Designing a nanobody against SdhE

A protein surface that mixes hydrophobic and charged side chains poses a double problem: a binder has to cover the nonpolar parts while leaving each nearby charge either a partner or access to water. The site considered here, on the FAD assembly factor SdhE from a Deltaproteobacteria bacterium, is such a surface, formed by helices and an acidic C-terminal tail.

The target sequence is: MDEERDIIIKKIRFHASKRSSLELELVLNRFLDRCLESFDCDELLSVEKLLSVDDLELSKAIFRKKSPPVEMEHGLWQRILDSIYEDE

The starting binder is a nanobody of 126 residues: QVQLQESGGGLVQAGGSLRLSCAASERRVIILEMGWFRQGPGKEREFAAAIDFIFGDTYYADSVKGRFTISRDNDKNTVYLQMNSLKPDDTAVYYCAARNRLRSDDILREEGVDYWGQGTQVTVSS

Predicted starting complex, target first:
Amino acid sequence: MDEERDIIIKKIRFHASKRSSLELELVLNRFLDRCLESFDCDELLSVEKLLSVDDLELSKAIFRKKSPPVEMEHGLWQRILDSIYEDE
Amino acid sequence: QVQLQESGGGLVQAGGSLRLSCAASERRVIILEMGWFRQGPGKEREFAAAIDFIFGDTYYADSVKGRFTISRDNDKNTVYLQMNSLKPDDTAVYYCAARNRLRSDDILREEGVDYWGQGTQVTVSS
Repeated sequence: MDEERDIIIKKIRFHASKRSSLELELVLNRFLDRCLESFDCDELLSVEKLLSVDDLELSKAIFRKKSPPVEMEHGLWQRILDSIYEDE
Repeated sequence: QVQLQESGGGLVQAGGSLRLSCAASERRVIILEMGWFRQGPGKEREFAAAIDFIFGDTYYADSVKGRFTISRDNDKNTVYLQMNSLKPDDTAVYYCAARNRLRSDDILREEGVDYWGQGTQVTVSS
């Protein structure tokens, strides 16, 4: 249980660090730094799915303020968008 | 806060060239777009050029297309405006501008600017 959570968290961190865009990587890391320790199982799985989306589609969704590219709670998506901004 | 530092302005003869630079002082703010506005004598401030940092797209006012080129210094928050074939009508104070707020369109507009530079004077003599 804690071991499965740790494996998922390591995967999430790994995939967030593998982005080709500096701005995308910074947004994702800031989001994870703020929120990752508080995620329940459903949130962890939603984030894992999100990180499987390629950089172009993810950048369009985030930086052109579009809908999430995968099924995701609105509140969780909004926290990703808010992570563009430093003060939270 | 972000401070924008412009350089490269000055006096040049018509037909000449100048290169403006602008660098943002703060690295922790994610800047999405940078560009240049200009204000000529007795005129309203108008858009000149911008570059989107995420997708790399460049945008130009019709009055400068083909003569001005905006570029970004790699992954830095620094942009350049190469101004060629300068005309007396290009005489203006040139203001660096940066956006860090999300928008639904790509075009940098004055009301979408979050940070302004102090301005640098460009004077084109005949």

Numbering runs sequentially along each chain and follows no antibody scheme. All structures and binding effects are computed estimates that still need testing by experiment.

At the start, all three binding loops reach the target. I30 in CDR1 lies against the helix bearing target E23, I54 and F55 in CDR2 sit around target F63, and L102 in CDR3 approaches the tail. Binder R28, D57 and R72 form salt bridges with target E86, R64 and E23, respectively. Each variant is made from, and compared with, the best design so far, called the current lead.

The first variant carries L102->I in CDR3. The leucine touches target F63, K65, L81 and I84 and makes a backbone hydrogen bond to Y85. Given this mutation, predicted binding drops. Isoleucine meets target V27, F63 and Y85 and pairs its backbone with that of E86, while binder F53 gains contact with target E23. These gains apparently do not make up for the contacts surrendered, and the starting design remains the lead.

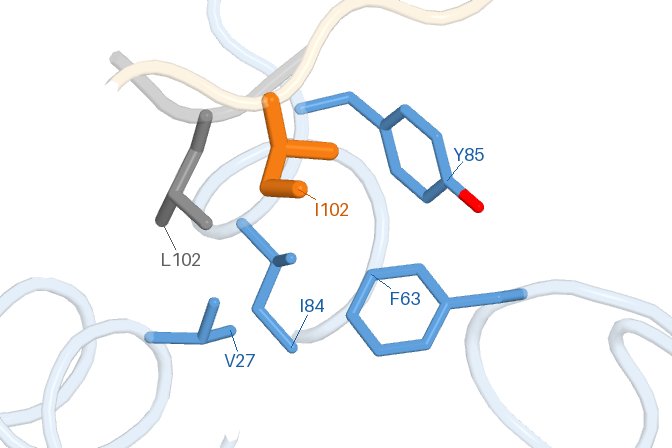
L102->I beside target V27, F63, I84 and Y85, with the old side chain gray, the new one orange and target residues blue. These views use one predicted model apiece and draw its polar contacts as dashes; the text counts only contacts that most of the models share.

In CDR1, I30->N replaces an isoleucine that rests against target E23, L26, V27 and I84. The mutation seems to hurt modelled binding badly. No reliable bound arrangement emerges, probably because an amide gives up water here without finding good partners on a largely nonpolar patch. I30 stays.

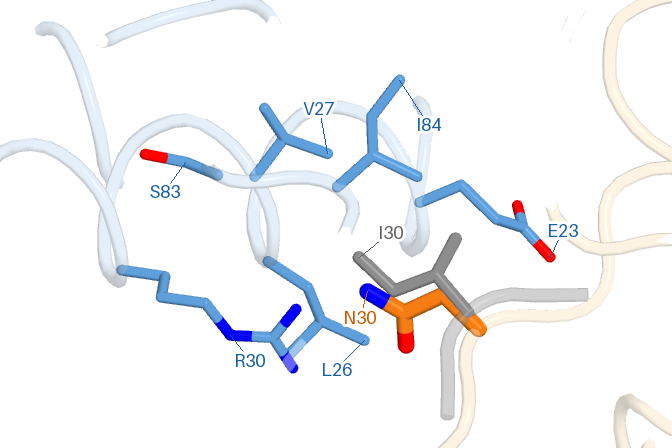
I30->N overlaid on the earlier pose, with target E23, L26, V27 and I84.

L102->V shortens the CDR3 leucine that lies against target F63, K65, L81 and I84. The computed outcome for engagement of the target is an improvement, and this variant becomes the current lead. Valine touches target V27, F63, I84 and Y85 and bonds backbone to backbone with E86, while binder F53 meets target E23. Isoleucine makes nearly the same contacts, so the new hydrogen bond alone cannot explain the gain. More likely, the smaller valine fits this arrangement better, keeping contact with target I84.

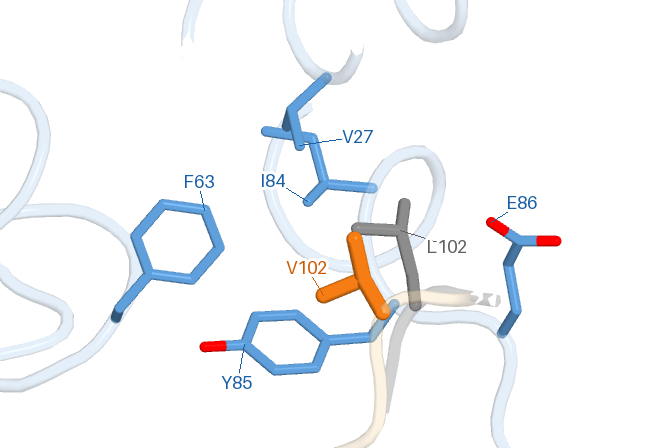
L102->V among target V27, F63, I84, Y85 and E86.

Next door, R103->F replaces an arginine that only grazes target Y85, E86, D87 and E88. With the current lead as reference, predicted affinity decreases. The phenylalanine merely brushes target F63, and the binder shifts: among other changes, its L32 and F53 leave target E23, and its F55 trades target F63 for L56. A positive charge near the acidic tail may help orient the binder even without close contact, and R103 is retained.

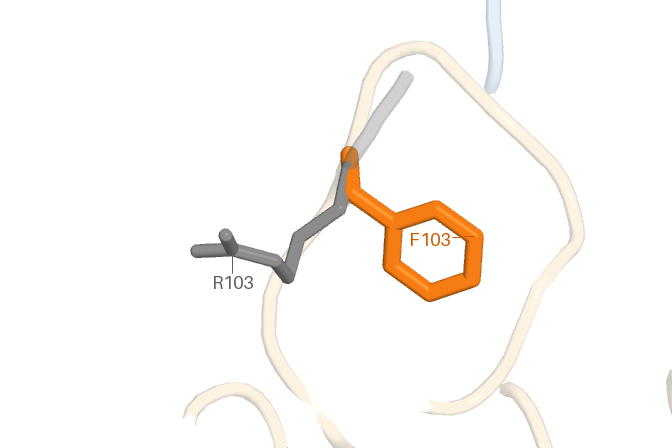
R103->F, with no target residue close enough to be drawn.

R101->Y puts an aromatic ring in place of the CDR3 arginine that leans on target E86. When it is applied, contact with the target is expected to weaken greatly. The variant cannot be placed with confidence and is set aside. Either the lost charge or the bulk of the ring could be responsible.

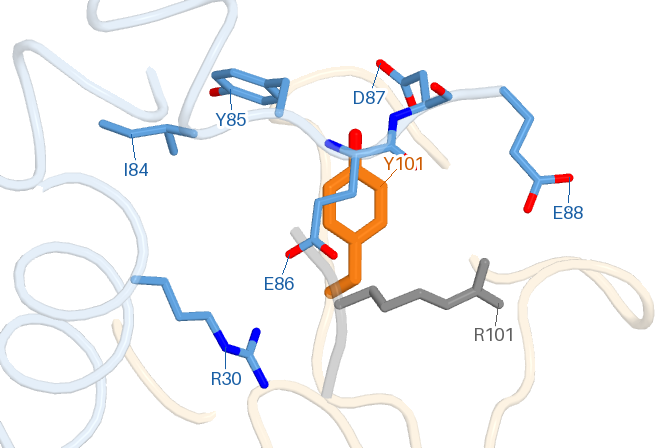
R101->Y overlaid on the earlier pose, with target R30, Y85, E86 and E88.

R101->L gives the same position, still beside target E86, a smaller aliphatic side chain. Predicted binding drops sharply, again with no dependable structure. Since two differently shaped neutral residues both fare poorly, the likelier cause is the loss of a long, positively charged side chain next to the acidic tail. The lead keeps R101.

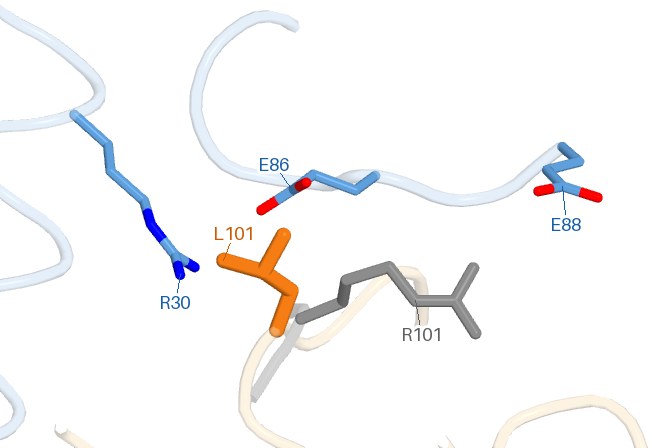
R101->L overlaid on the earlier pose, with target R30, E86 and E88.

In CDR2, I54->N alters a residue in contact with target E23 and F63. This appears to do severe harm to computed binding, and the variant is dropped. Its geometry is too uncertain to give new contacts, but a polar amide is presumably a poor replacement for hydrocarbon against a phenyl ring.

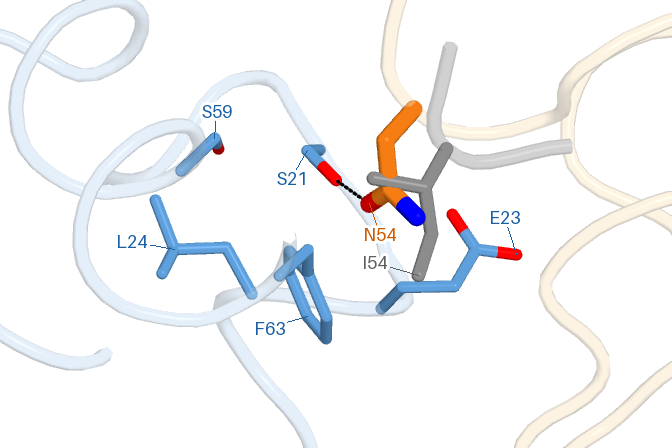
I54->N near target E23, L24, S59 and F63.

I54->V removes a single carbon from that isoleucine, which spans target E23 and F63. The predicted result for engagement is a loss, though a smaller one than with asparagine. Valine touches the same target residues, so the contacts alone do not explain it. Together, the two variants suggest that both nonpolar character and side-chain volume matter here. I54 stays.

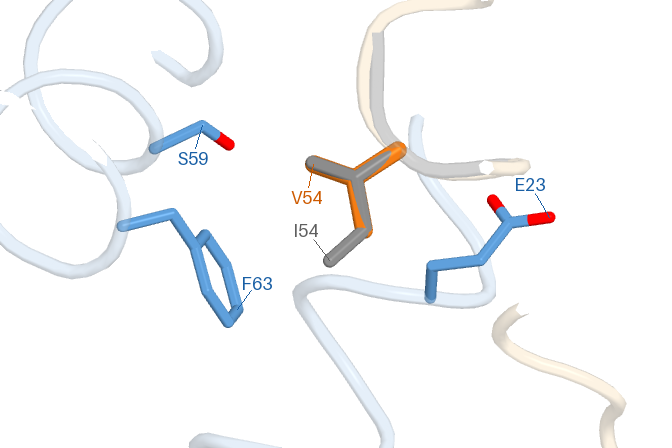
I54->V near target E23, S59 and F63.

Back in CDR1, I31->N changes a residue that scarcely reaches target E23. Modelled affinity decreases steeply relative to the current lead, and no trustworthy complex is obtained. So faint a contact cannot account for the loss. The isoleucine may instead support the shape of its loop, which also carries binder I30 and L32. The mutation is discarded.

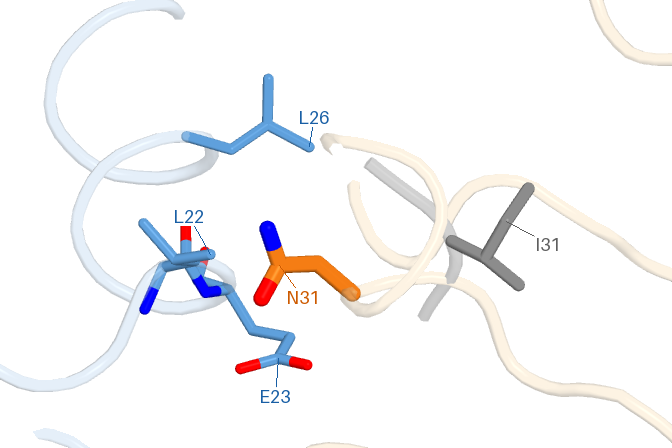
I31->N overlaid on the earlier pose, with target L22, E23 and L26.

F55->N removes the CDR2 ring that lies across target S59, K60, F63 and R64. With this mutation, the association is predicted to weaken markedly, and the binder's placement becomes uncertain. A phenyl ring can cover both an aromatic neighbor and the hydrocarbon stems of lysine and arginine, whereas asparagine is probably too short and polar to do so. F55 is kept.

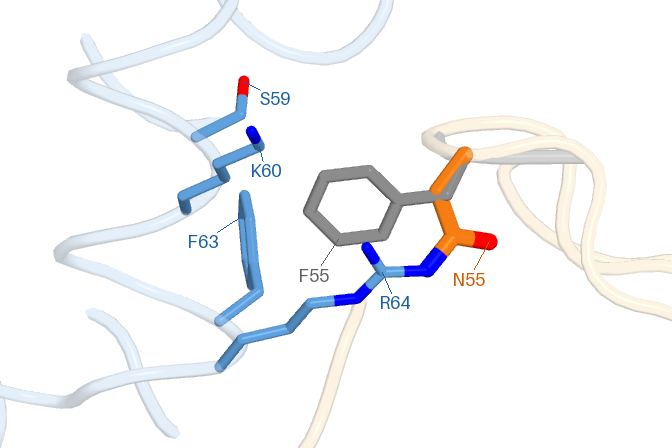
F55->N overlaid on the earlier pose, with target S59, K60, F63 and R64.

I31->V trims the CDR1 isoleucine that grazes target E23. Predicted binding rises, and the current lead now carries both V31 and V102. Valine itself still hardly meets the target, but neighboring binder L32 gains contact with target V27. Read alongside the asparagine result, this suggests that position 31 needs a nonpolar residue, and that a smaller one lets the loop settle more favorably.

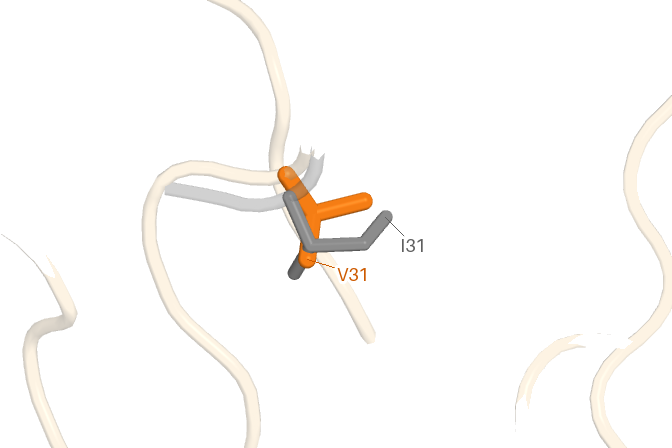
I31->V, with no target residue near enough to appear.

D57->K reverses the charge of the CDR2 aspartate that forms a salt bridge with target R64. In the calculation, this seems to hurt binding greatly, leaving no credible bound structure. The likely reason is that an attractive ion pair gives way to two positive charges side by side. D57 remains.

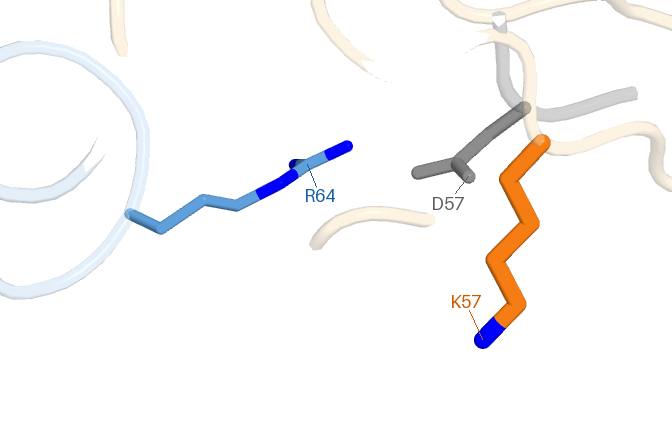
D57->K beside target R64.

In CDR3, N100->D adds a negative charge to a residue that makes a backbone hydrogen bond to target R30. The expected outcome for engagement is essentially no change. Aspartate keeps that bond and adds a salt bridge to the same arginine. The new attraction may be offset by the cost of desolvating the charges, or by the nearby acidic tail. An extra contact does not guarantee a better design, and the lead keeps N100.

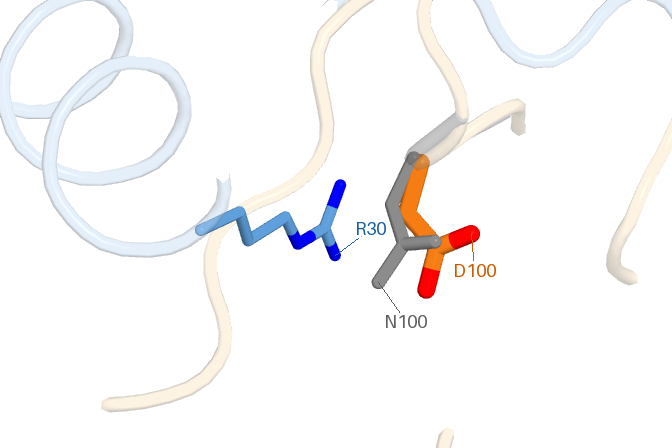
N100->D beside target R30.

S104->L replaces a CDR3 serine that holds target D87 through both a side-chain and a backbone hydrogen bond. Predicted affinity is roughly maintained. Leucine preserves the backbone bond and exchanges the other for packing against target Y85 and D87, which looks like an even trade. The mutation is not carried forward.

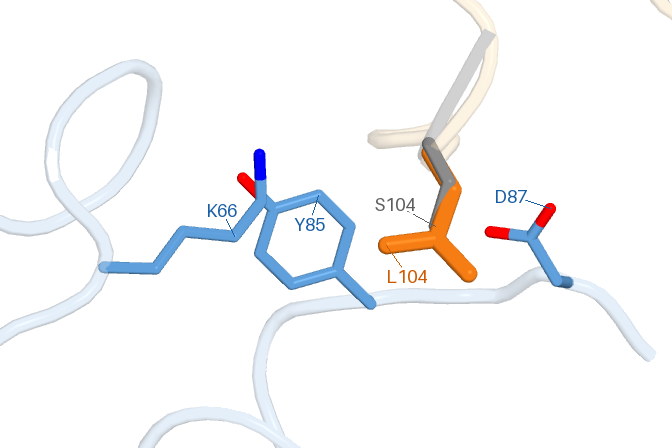
S104->L near target K66, Y85 and D87.

V102->L restores the original CDR3 residue, now with V31 present, where valine touches target V27, F63, I84 and Y85 and bonds to the backbone of E86. Once it is applied, the modelled interaction weakens greatly. Leucine retains the backbone bond and the contacts with target F63 and Y85, but loses V27 and I84. This supports the inference that a compact side chain fits this spot best, and V102 stays.

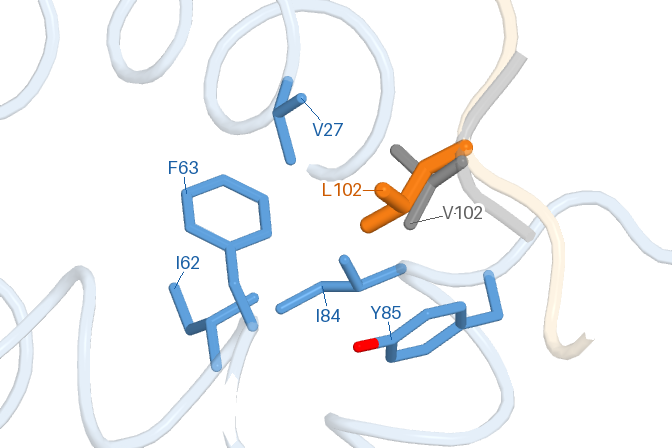
V102->L among target V27, I62, F63, I84 and Y85.

F55->H substitutes an imidazole for the CDR2 phenyl ring covering target S59, K60, F63 and R64. Computed binding falls far below that of the current lead, with no well-defined complex to inspect. A flat ring is apparently not enough, perhaps because histidine is smaller and more polar. The lead is unchanged.

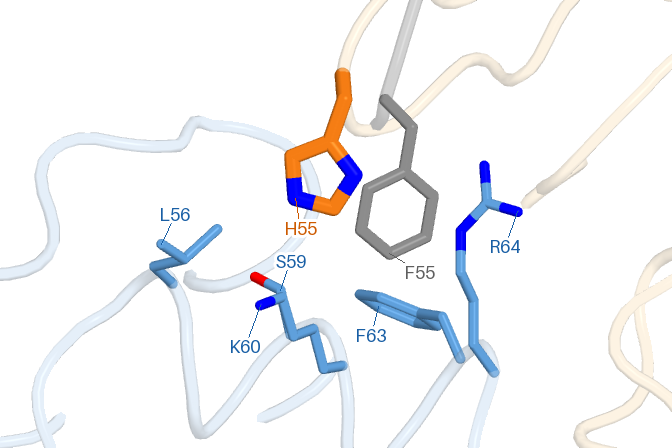
F55->H near target L56, S59, K60, F63 and R64.

F55->Y adds a hydroxyl to the same ring, which rests on target S59, K60, F63 and R64. The mutation appears very damaging to predicted binding and is not kept. Tyrosine hydrogen-bonds to the backbone of target S59 and K60, but of the original packing only that with R64 survives. Accommodating the hydroxyl may pull the ring out of place. All three replacements add polarity, which suggests that this surface prefers a purely hydrophobic ring.

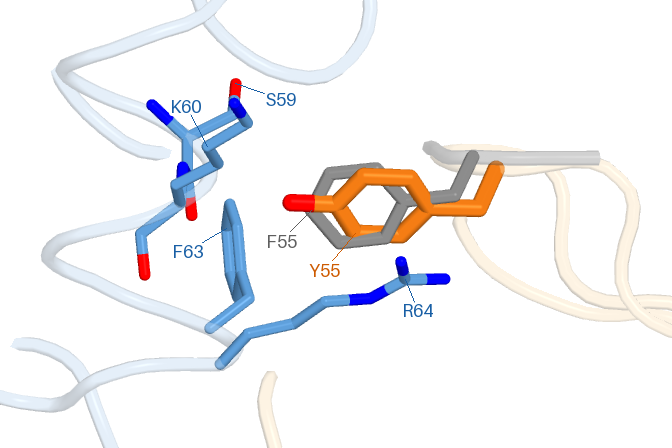
F55->Y near target S59, K60, F63 and R64.

The best design overall is I31->V + L102->V. It is predicted to bind far better than the starting nanobody, although confidence in its modelled interface is only moderate.

Its sequence is: QVQLQESGGGLVQAGGSLRLSCAASERRVIVLEMGWFRQGPGKEREFAAAIDFIFGDTYYADSVKGRFTISRDNDKNTVYLQMNSLKPDDTAVYYCAARNRVRSDDILREEGVDYWGQGTQVTVSS

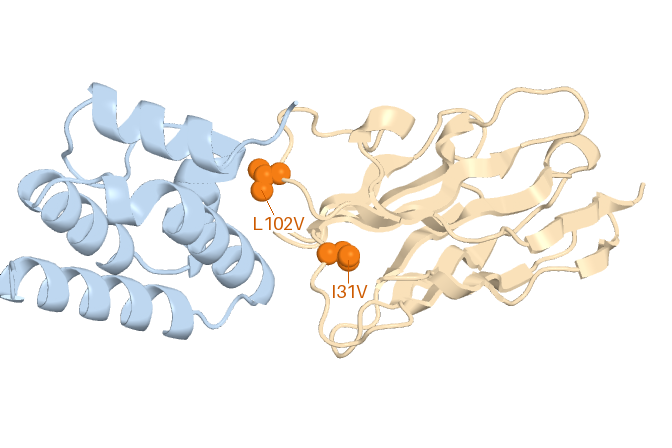
The final complex, with the target pale blue, the binder pale orange and the side chains from I31->V + L102->V as orange spheres.

Against this target, the predictions favor closely fitted hydrophobic side chains over the helices. These are binder I30 against target L22, E23 and L26, binder I54 against target F63, and binder F55 across target S59, K60, F63 and R64. Size preferences are local: isoleucine does better than valine at position 54, while valine is the best residue tried at 102, among target V27, F63, I84 and Y85. Valine is also favored at 31, where its effect is probably indirect.

Around these contacts, the predictions favor complementary charge. Binder D57 pairs with target R64, and in the final model binder R101 and R103 both form salt bridges with target E88. Framework R72 pairs with target E23, though no variant tests its importance. Binder positions 100 and 104 each tolerate the one substitution tried, keeping their backbone hydrogen bonds. The changes to avoid are more polar residues at binder positions 30, 31, 54 and 55, a side chain larger than valine at 102, a positive charge at 57, and neutral replacements for the arginines facing the acidic tail.